# Variants of a minibinder against a stress-response A/B barrel protein

The starting design was a helical minibinder of 93 residues, resting against helices of its target, a bacterial stress-response A/B barrel domain-containing protein. All structures and binding effects were computed rather than measured.

Target sequence: MISHMVLLKCRNDVPEQQLTAMFDALAALVNKIPGLESYCGGENNSPEGIARGYTHAFYMQFADAQSRDNYLPHPDHEVVKKLIAAVLEDCNEPVLVIDF

Starting design: GILDRLIEEGLDWYKRSGVPLSAALYYAHAILADYMEENGKSKAAIEEVTDAFDIWASLITEYDEGSEEERKKLAAAVVVARQQLTETFEANQ

In silico complex, binder last:
């Protein structure tokens, strides 16, 4: 089982409806992409004050490393990456990824 | 034309993938903007066209979510907004 964690620095001028559309598109990939088994995502609501500018996150679980590797180039993932790119802050490290 | 093909690509993603209509319309917006940028259009020209797109997309979303009564009320506005998008796109080519 592979956990795929993605942290995002989204611009503050993005309409809420656009962010919702992006997260809904990510959620729709569950059961469409073989081996993608679960998803959650949303706004960072941590009160600790140490978010370092990451405003949003999503998390996916894959059955195995092969399934995660097949997801990365999947055509529907490539389309959703355009939605993600459209909301990112123009900064040096707008996306942080950890797999475990 | 090219505008029709770009819109259809986004809507085909909606039909084949089951993503929400709003996500597909944001994707179509992105590929329209990319097309114009790749063809050397100014930021002002791209913004004018994508603003017209967003007006039409908002009406299509409301139409899609609406009752039969609401759809009747929106039908003319949807047609006018689509015509204005086409005219705006052509004016910026």
């Amino acid at each position: 089982m592979i956990s795929h964690m993605v942290l995002l620095k989204c611009r503050n001028d993005v309409p809420e409806q656009q962010l919702t559309a992006m997260f809904d598109a990510l959620a729709a990939l569950v059961n469409k992409i073989p081996g993608l088994e679960s998803y959650c995502g949303g706004e960072n609501n941590s009160p600790e004050g140490i978010a370092r500018g990451y405003t949003h996150a999503f998390y996916m679980q894959f059955a195995d490393a092969q399934s995660r590797d097949n997801y990365l180039p999947h055509p529907d993932h490539e389309v959703v990456k355009k939605l993600i790119a459209a909301v990112l802050e123009d900064c040096n490290e707008p996306v942080l990824v950890i797999d475990f | 034309g090219i505008l029709d093909r770009l819109i259809e690509e986004g809507l085909d993603w909606y039909k084949r993938s089951g993503v929400p209509l709003s996500a597909a319309l944001y994707y179509a917006h992105a590929i329209l903007a990319d097309y114009m940028e790749e063809n050397g259009k100014s930021k002002a020209a791209i913004e004018e066209v994508t603003d017209a797109f967003d007006i039409w997309a908002s009406l299509i979303t409301e139409y899609d979510e609406g009752s039969e009564e609401e759809r009747k009320k929106l039908a003319a506005a949807v047609v006018v907004a689509r015509q204005q998008l086409t005219e705006t796109f052509e004016a910026n080519q």

On binder helix 1, W13 lay against target V79, V80 and L83 and hydrogen-bonded to target D76, which also formed a salt bridge with binder R16. In the following loop, V19 and P20 met target A25 and D24, respectively. Helix 2 placed A23 against target A21, Y26 against Q18 and A21, and Y27 against V79 and K82. Binder I31 and D34 also engaged that lysine.

## The loop and the tyrosines of helix 2

The first design combined V19A and Y26N, and predicted binding was greatly diminished. No reliable bound arrangement emerged. Both swaps shrank a contacting side chain, probably removing surface that had covered target A25, Q18 and A21, but their effects could not be separated. The starting design remained the current lead.

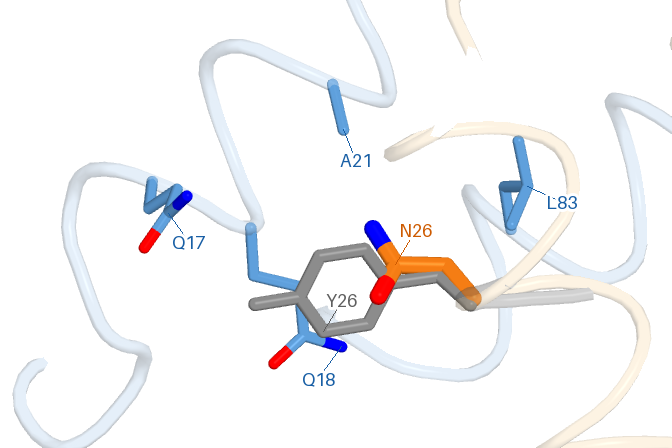
Y26N is overlaid on the earlier pose near target Q17, Q18, A21 and L83, with the old side chain gray, the new one orange and target residues blue. In every panel, a dashed line is a polar contact in that particular model; the text counts only contacts that most of the models share.

For Y27V, the computed verdict was an impaired binder. The tyrosine had spanned target V79 and K82, whereas the variant could not be placed with confidence. A short, branched valine probably lacked the ring's reach.

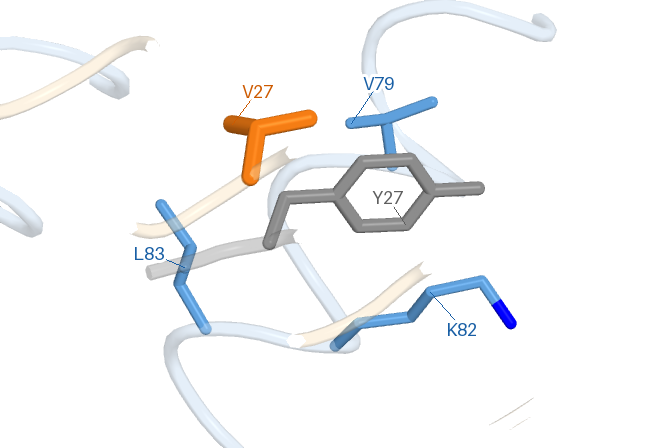
Y27V is shown with target V79, K82 and L83.

Y27F with D64V was predicted to give a far worse binder, and its position on the target was uncertain. D64, on binder helix 3, had held no steady target contact, so suspicion fell on the altered ring beside target V79 and K82.

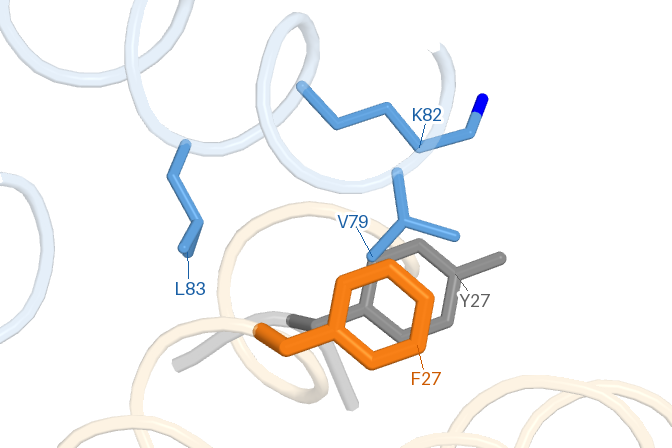
Y27F is shown with target V79, K82 and L83.

Y27F was then examined alone, and modelled binding again fell sharply, leaving no trustworthy pose. Removing the hydroxyl was therefore sufficient without D64V. The contacts did not explain this, since the tyrosine had shown no hydrogen bond to the target.

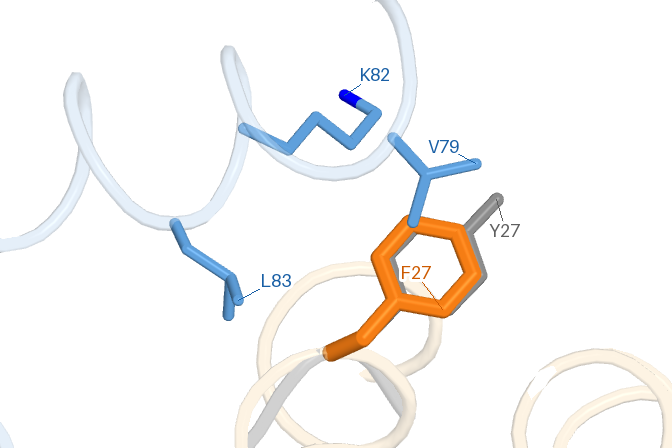
Y27F is overlaid on the earlier pose beside target V79, K82 and L83.

## Around target K82 and D76

For I31L with E47R, the predicted verdict was an improved binder. On helix 2, leucine lay against target K82 as isoleucine had, while position 47 on helix 3 had no steady target contact before or after. Leucine generally suits helices better, but neither swap could be credited alone. Both were carried forward in the current lead.

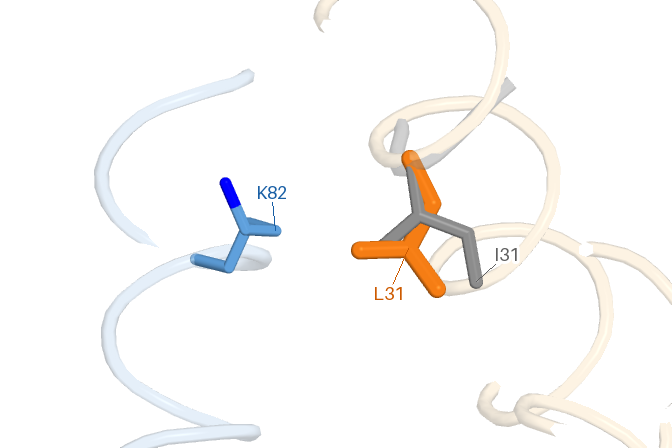
I31L is shown beside target K82.

R16G with S17L, at the end of helix 1, was expected to bind far worse. In the lead, R16 paired with target D76 and S17 rested on target K32; the variant had no dependable placement. Glycine removed the positive charge and may have loosened the helix, while leucine added bulk between charged target residues. Either could have contributed.

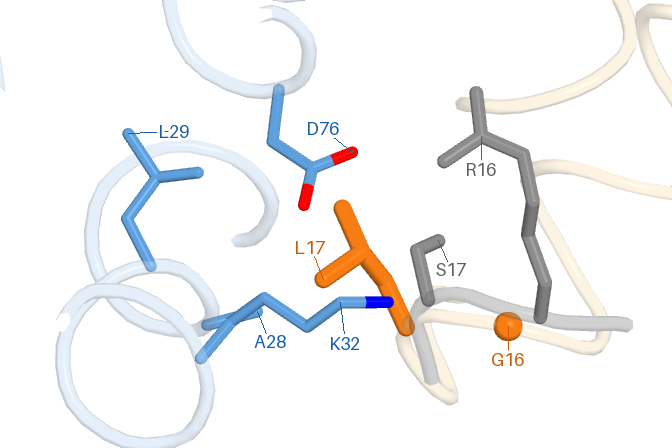
S17L and R16G are shown with target A28, L29, K32 and D76.

The next design examined Y27H, which greatly diminished predicted binding and left the pose unresolved. The smaller, more polar ring may have covered target V79 and K82 poorly. With valine and phenylalanine also disfavored, the position appeared to need tyrosine's particular combination of size and chemistry.

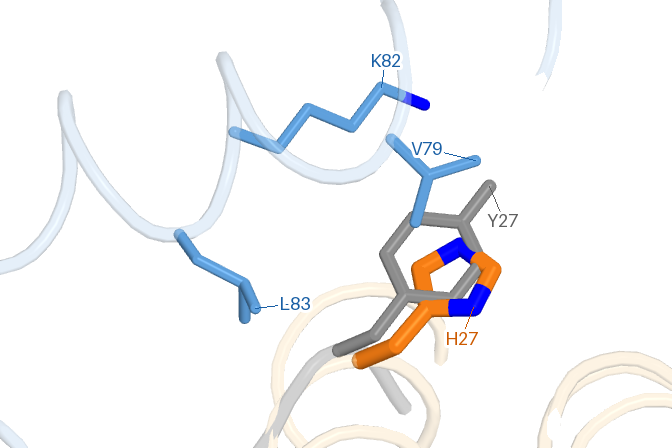
Y27H is shown with target V79, K82 and L83.

## Helix 2 opposite target A21

For A23E with Y26F, the computed verdict was a severely impaired binder, with no credible pose. Both original residues had touched target A21. Glutamate may have forced bulk and charge into a close fit, although the loss of the tyrosine hydroxyl could also have mattered.

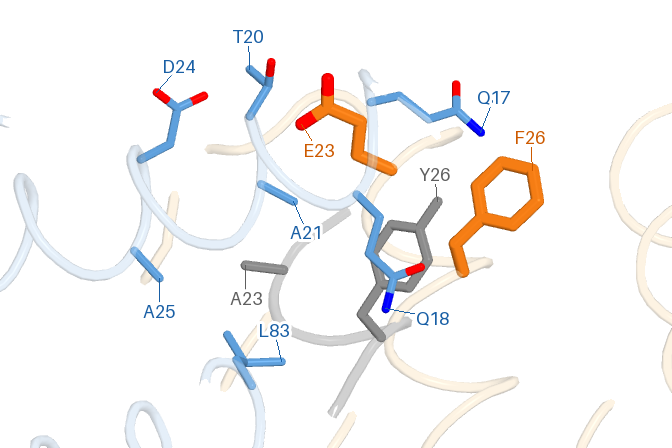
Y26F and A23E are overlaid on the earlier pose near target Q17, Q18, T20, A21, D24, A25 and L83.

A23D with D34F was predicted to bind far worse, and its contacts could not be assigned reliably. Aspartate put a charge opposite target A21, while phenylalanine could not keep the salt bridge to target K82. The share of each swap was unknown.

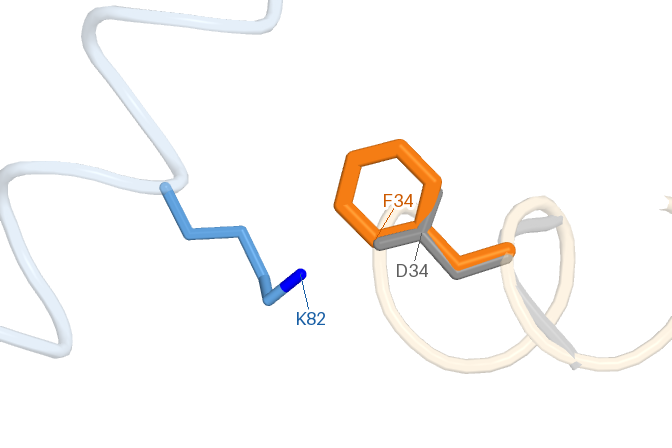
D34F is overlaid on the earlier pose beside target K82.

When A23L was examined alone, modelled binding dropped steeply and no clear pose remained. Leucine is uncharged, so size offered an explanation common to all these swaps: the space facing target A21 probably held little more than a methyl group.

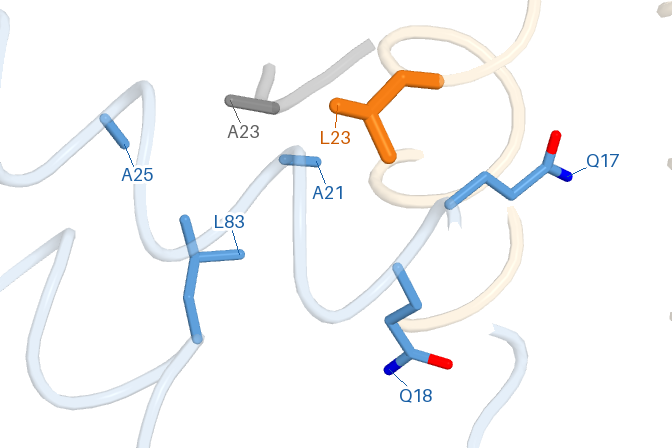
A23L is overlaid on the earlier pose near target Q17, Q18, A21, A25 and L83.

## The outer surface and the rim of helix 1

For Q83E, the predicted verdict was an equivalent binder. Neither residue at this helix 4 position contacted the target steadily, so the added charge apparently mattered little. The swap was not kept.

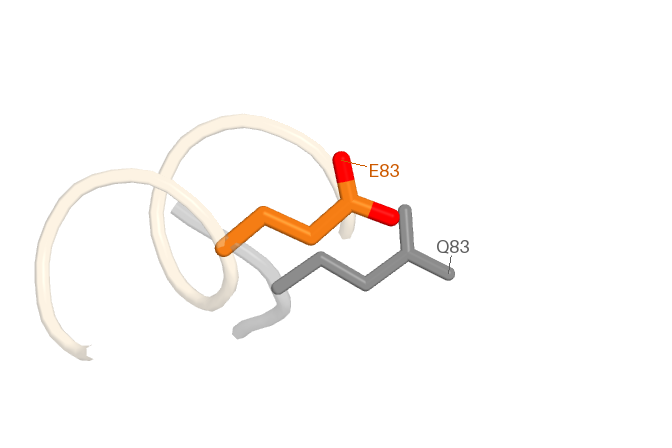
Q83E is shown, with no target residue near enough to draw.

S17D was expected to give a worse binder. Aspartate kept the contact with target K32 and added a salt bridge to it, but also lay close to the negative target D76. Binder V19 meanwhile lost its contact with target A25. Repulsion and disturbed loop packing plausibly outweighed the new ion pair.

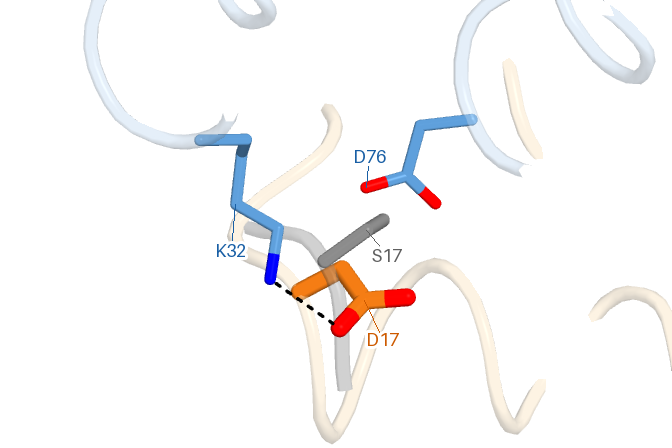
S17D is shown with target K32 and D76.

The next design examined Y14R, and predicted binding was enhanced. Neither tyrosine nor arginine at this helix 1 position made a lasting target contact, so the contacts left the gain unexplained. Y14R joined I31L and E47R in the current lead.

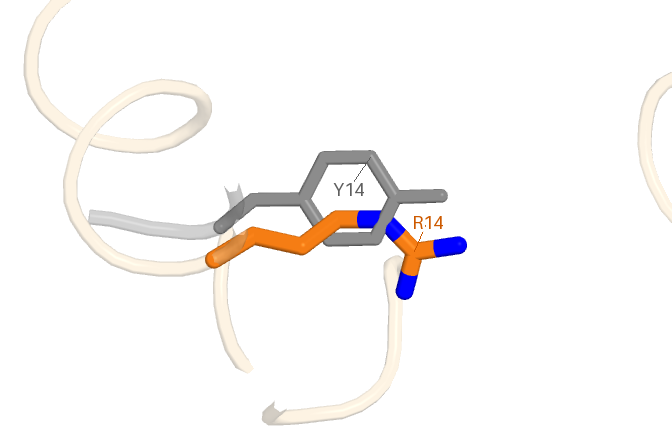
Y14R is shown, with no target residue near enough to draw.

## Along the target from Q17 to K32

For Y26I, the computed verdict was a severely impaired binder, without a well-defined pose. The broad ring had covered target Q18 and A21, a fit that branched isoleucine probably could not reproduce. Unlike the earlier paired swaps, this design isolated position 26.

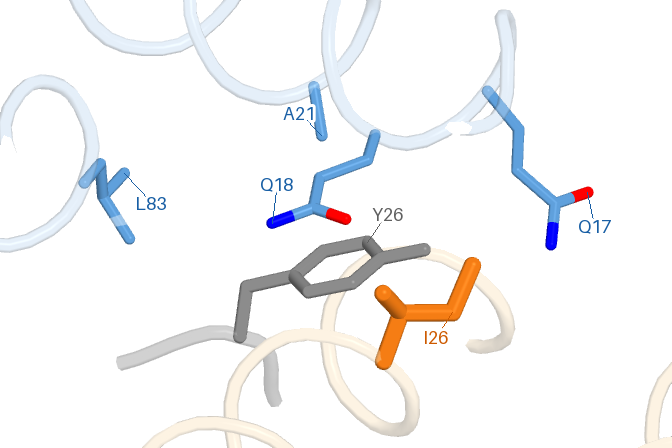
Y26I is overlaid on the earlier pose near target Q17, Q18, A21 and L83.

S17Y was predicted to bind far worse and could not be positioned reliably. In the current lead, serine only grazed target A28, K32 and D76. A large ring may have crowded this rim, as leucine might have done earlier.

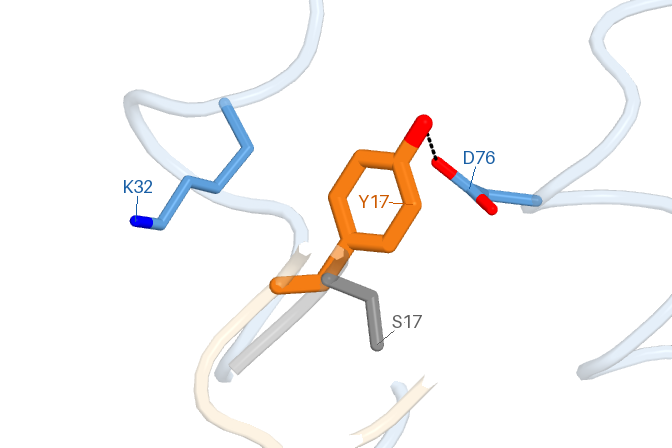
S17Y is shown with target K32 and D76.

A23Y was examined next, and modelled binding was greatly diminished. The alanine had sat against target A21, whereas the tyrosine variant found no convincing arrangement. This again suggested too little room for a larger side chain.

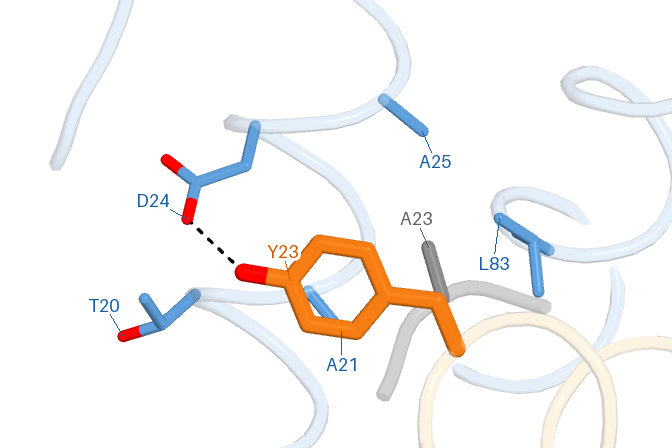
A23Y is overlaid on the earlier pose near target T20, A21, D24, A25 and L83.

For A57I, the predicted verdict was a greatly improved binder. On helix 3, alanine had made no steady target contact, and isoleucine only brushed target Q17. Elsewhere, however, binder Y26 gained packing and a hydrogen bond with target Q17, binder R47 formed a salt bridge with target D13, and binder A23 left target A21. The larger hydrophobic side chain probably acted indirectly, by adjusting how the binder sat. This design became the current lead.

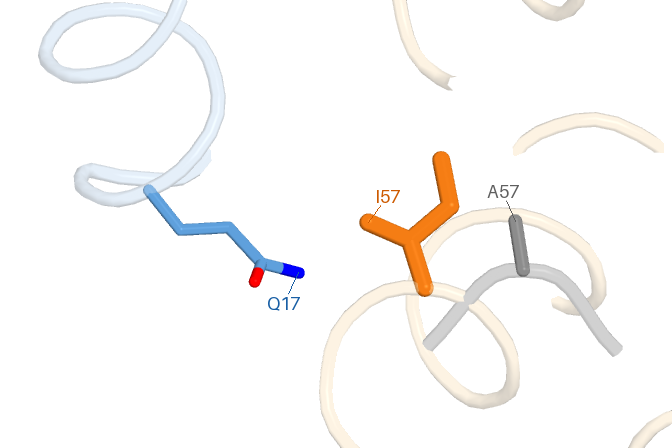
A57I is shown beside target Q17.

## The whole interface

The best design overall carried Y14R, I31L, E47R and A57I. It was predicted to bind far better than the start, with a confidently modelled interface.

Final design: GILDRLIEEGLDWRKRSGVPLSAALYYAHALLADYMEENGKSKAAIREVTDAFDIWISLITEYDEGSEEERKKLAAAVVVARQQLTETFEANQ

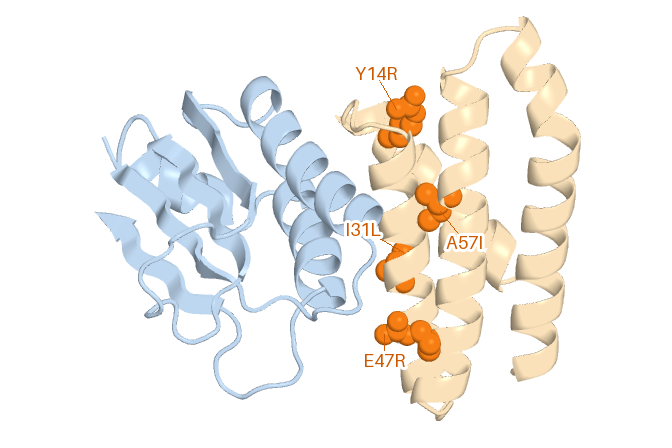
The final complex is shown with the target pale blue, the binder pale orange and side chains that differ from the start as orange spheres.

The predictions favored aromatic side chains that also carried polar groups. Binder W13 covered target V79, V80 and L83 while hydrogen-bonding to D76, though it was never varied. Tyrosine was preferred at binder position 26, against target Q17, Q18 and A21, and at position 27, against V79 and K82. Compact residues lay alongside, with binder V19 and A23 on target A25 and binder P20 on target D24.

Around these, the favored design set L31 and the acidic D34 against target K82 and the basic R47 against target D13, while binder D54 joined target Q17 through a backbone hydrogen bond. The predictions also preferred isoleucine at binder position 57 and arginine at 14, despite little or no steady contact. They disfavored replacing either interface tyrosine, enlarging binder A23, or putting bulk or negative charge at binder position 17.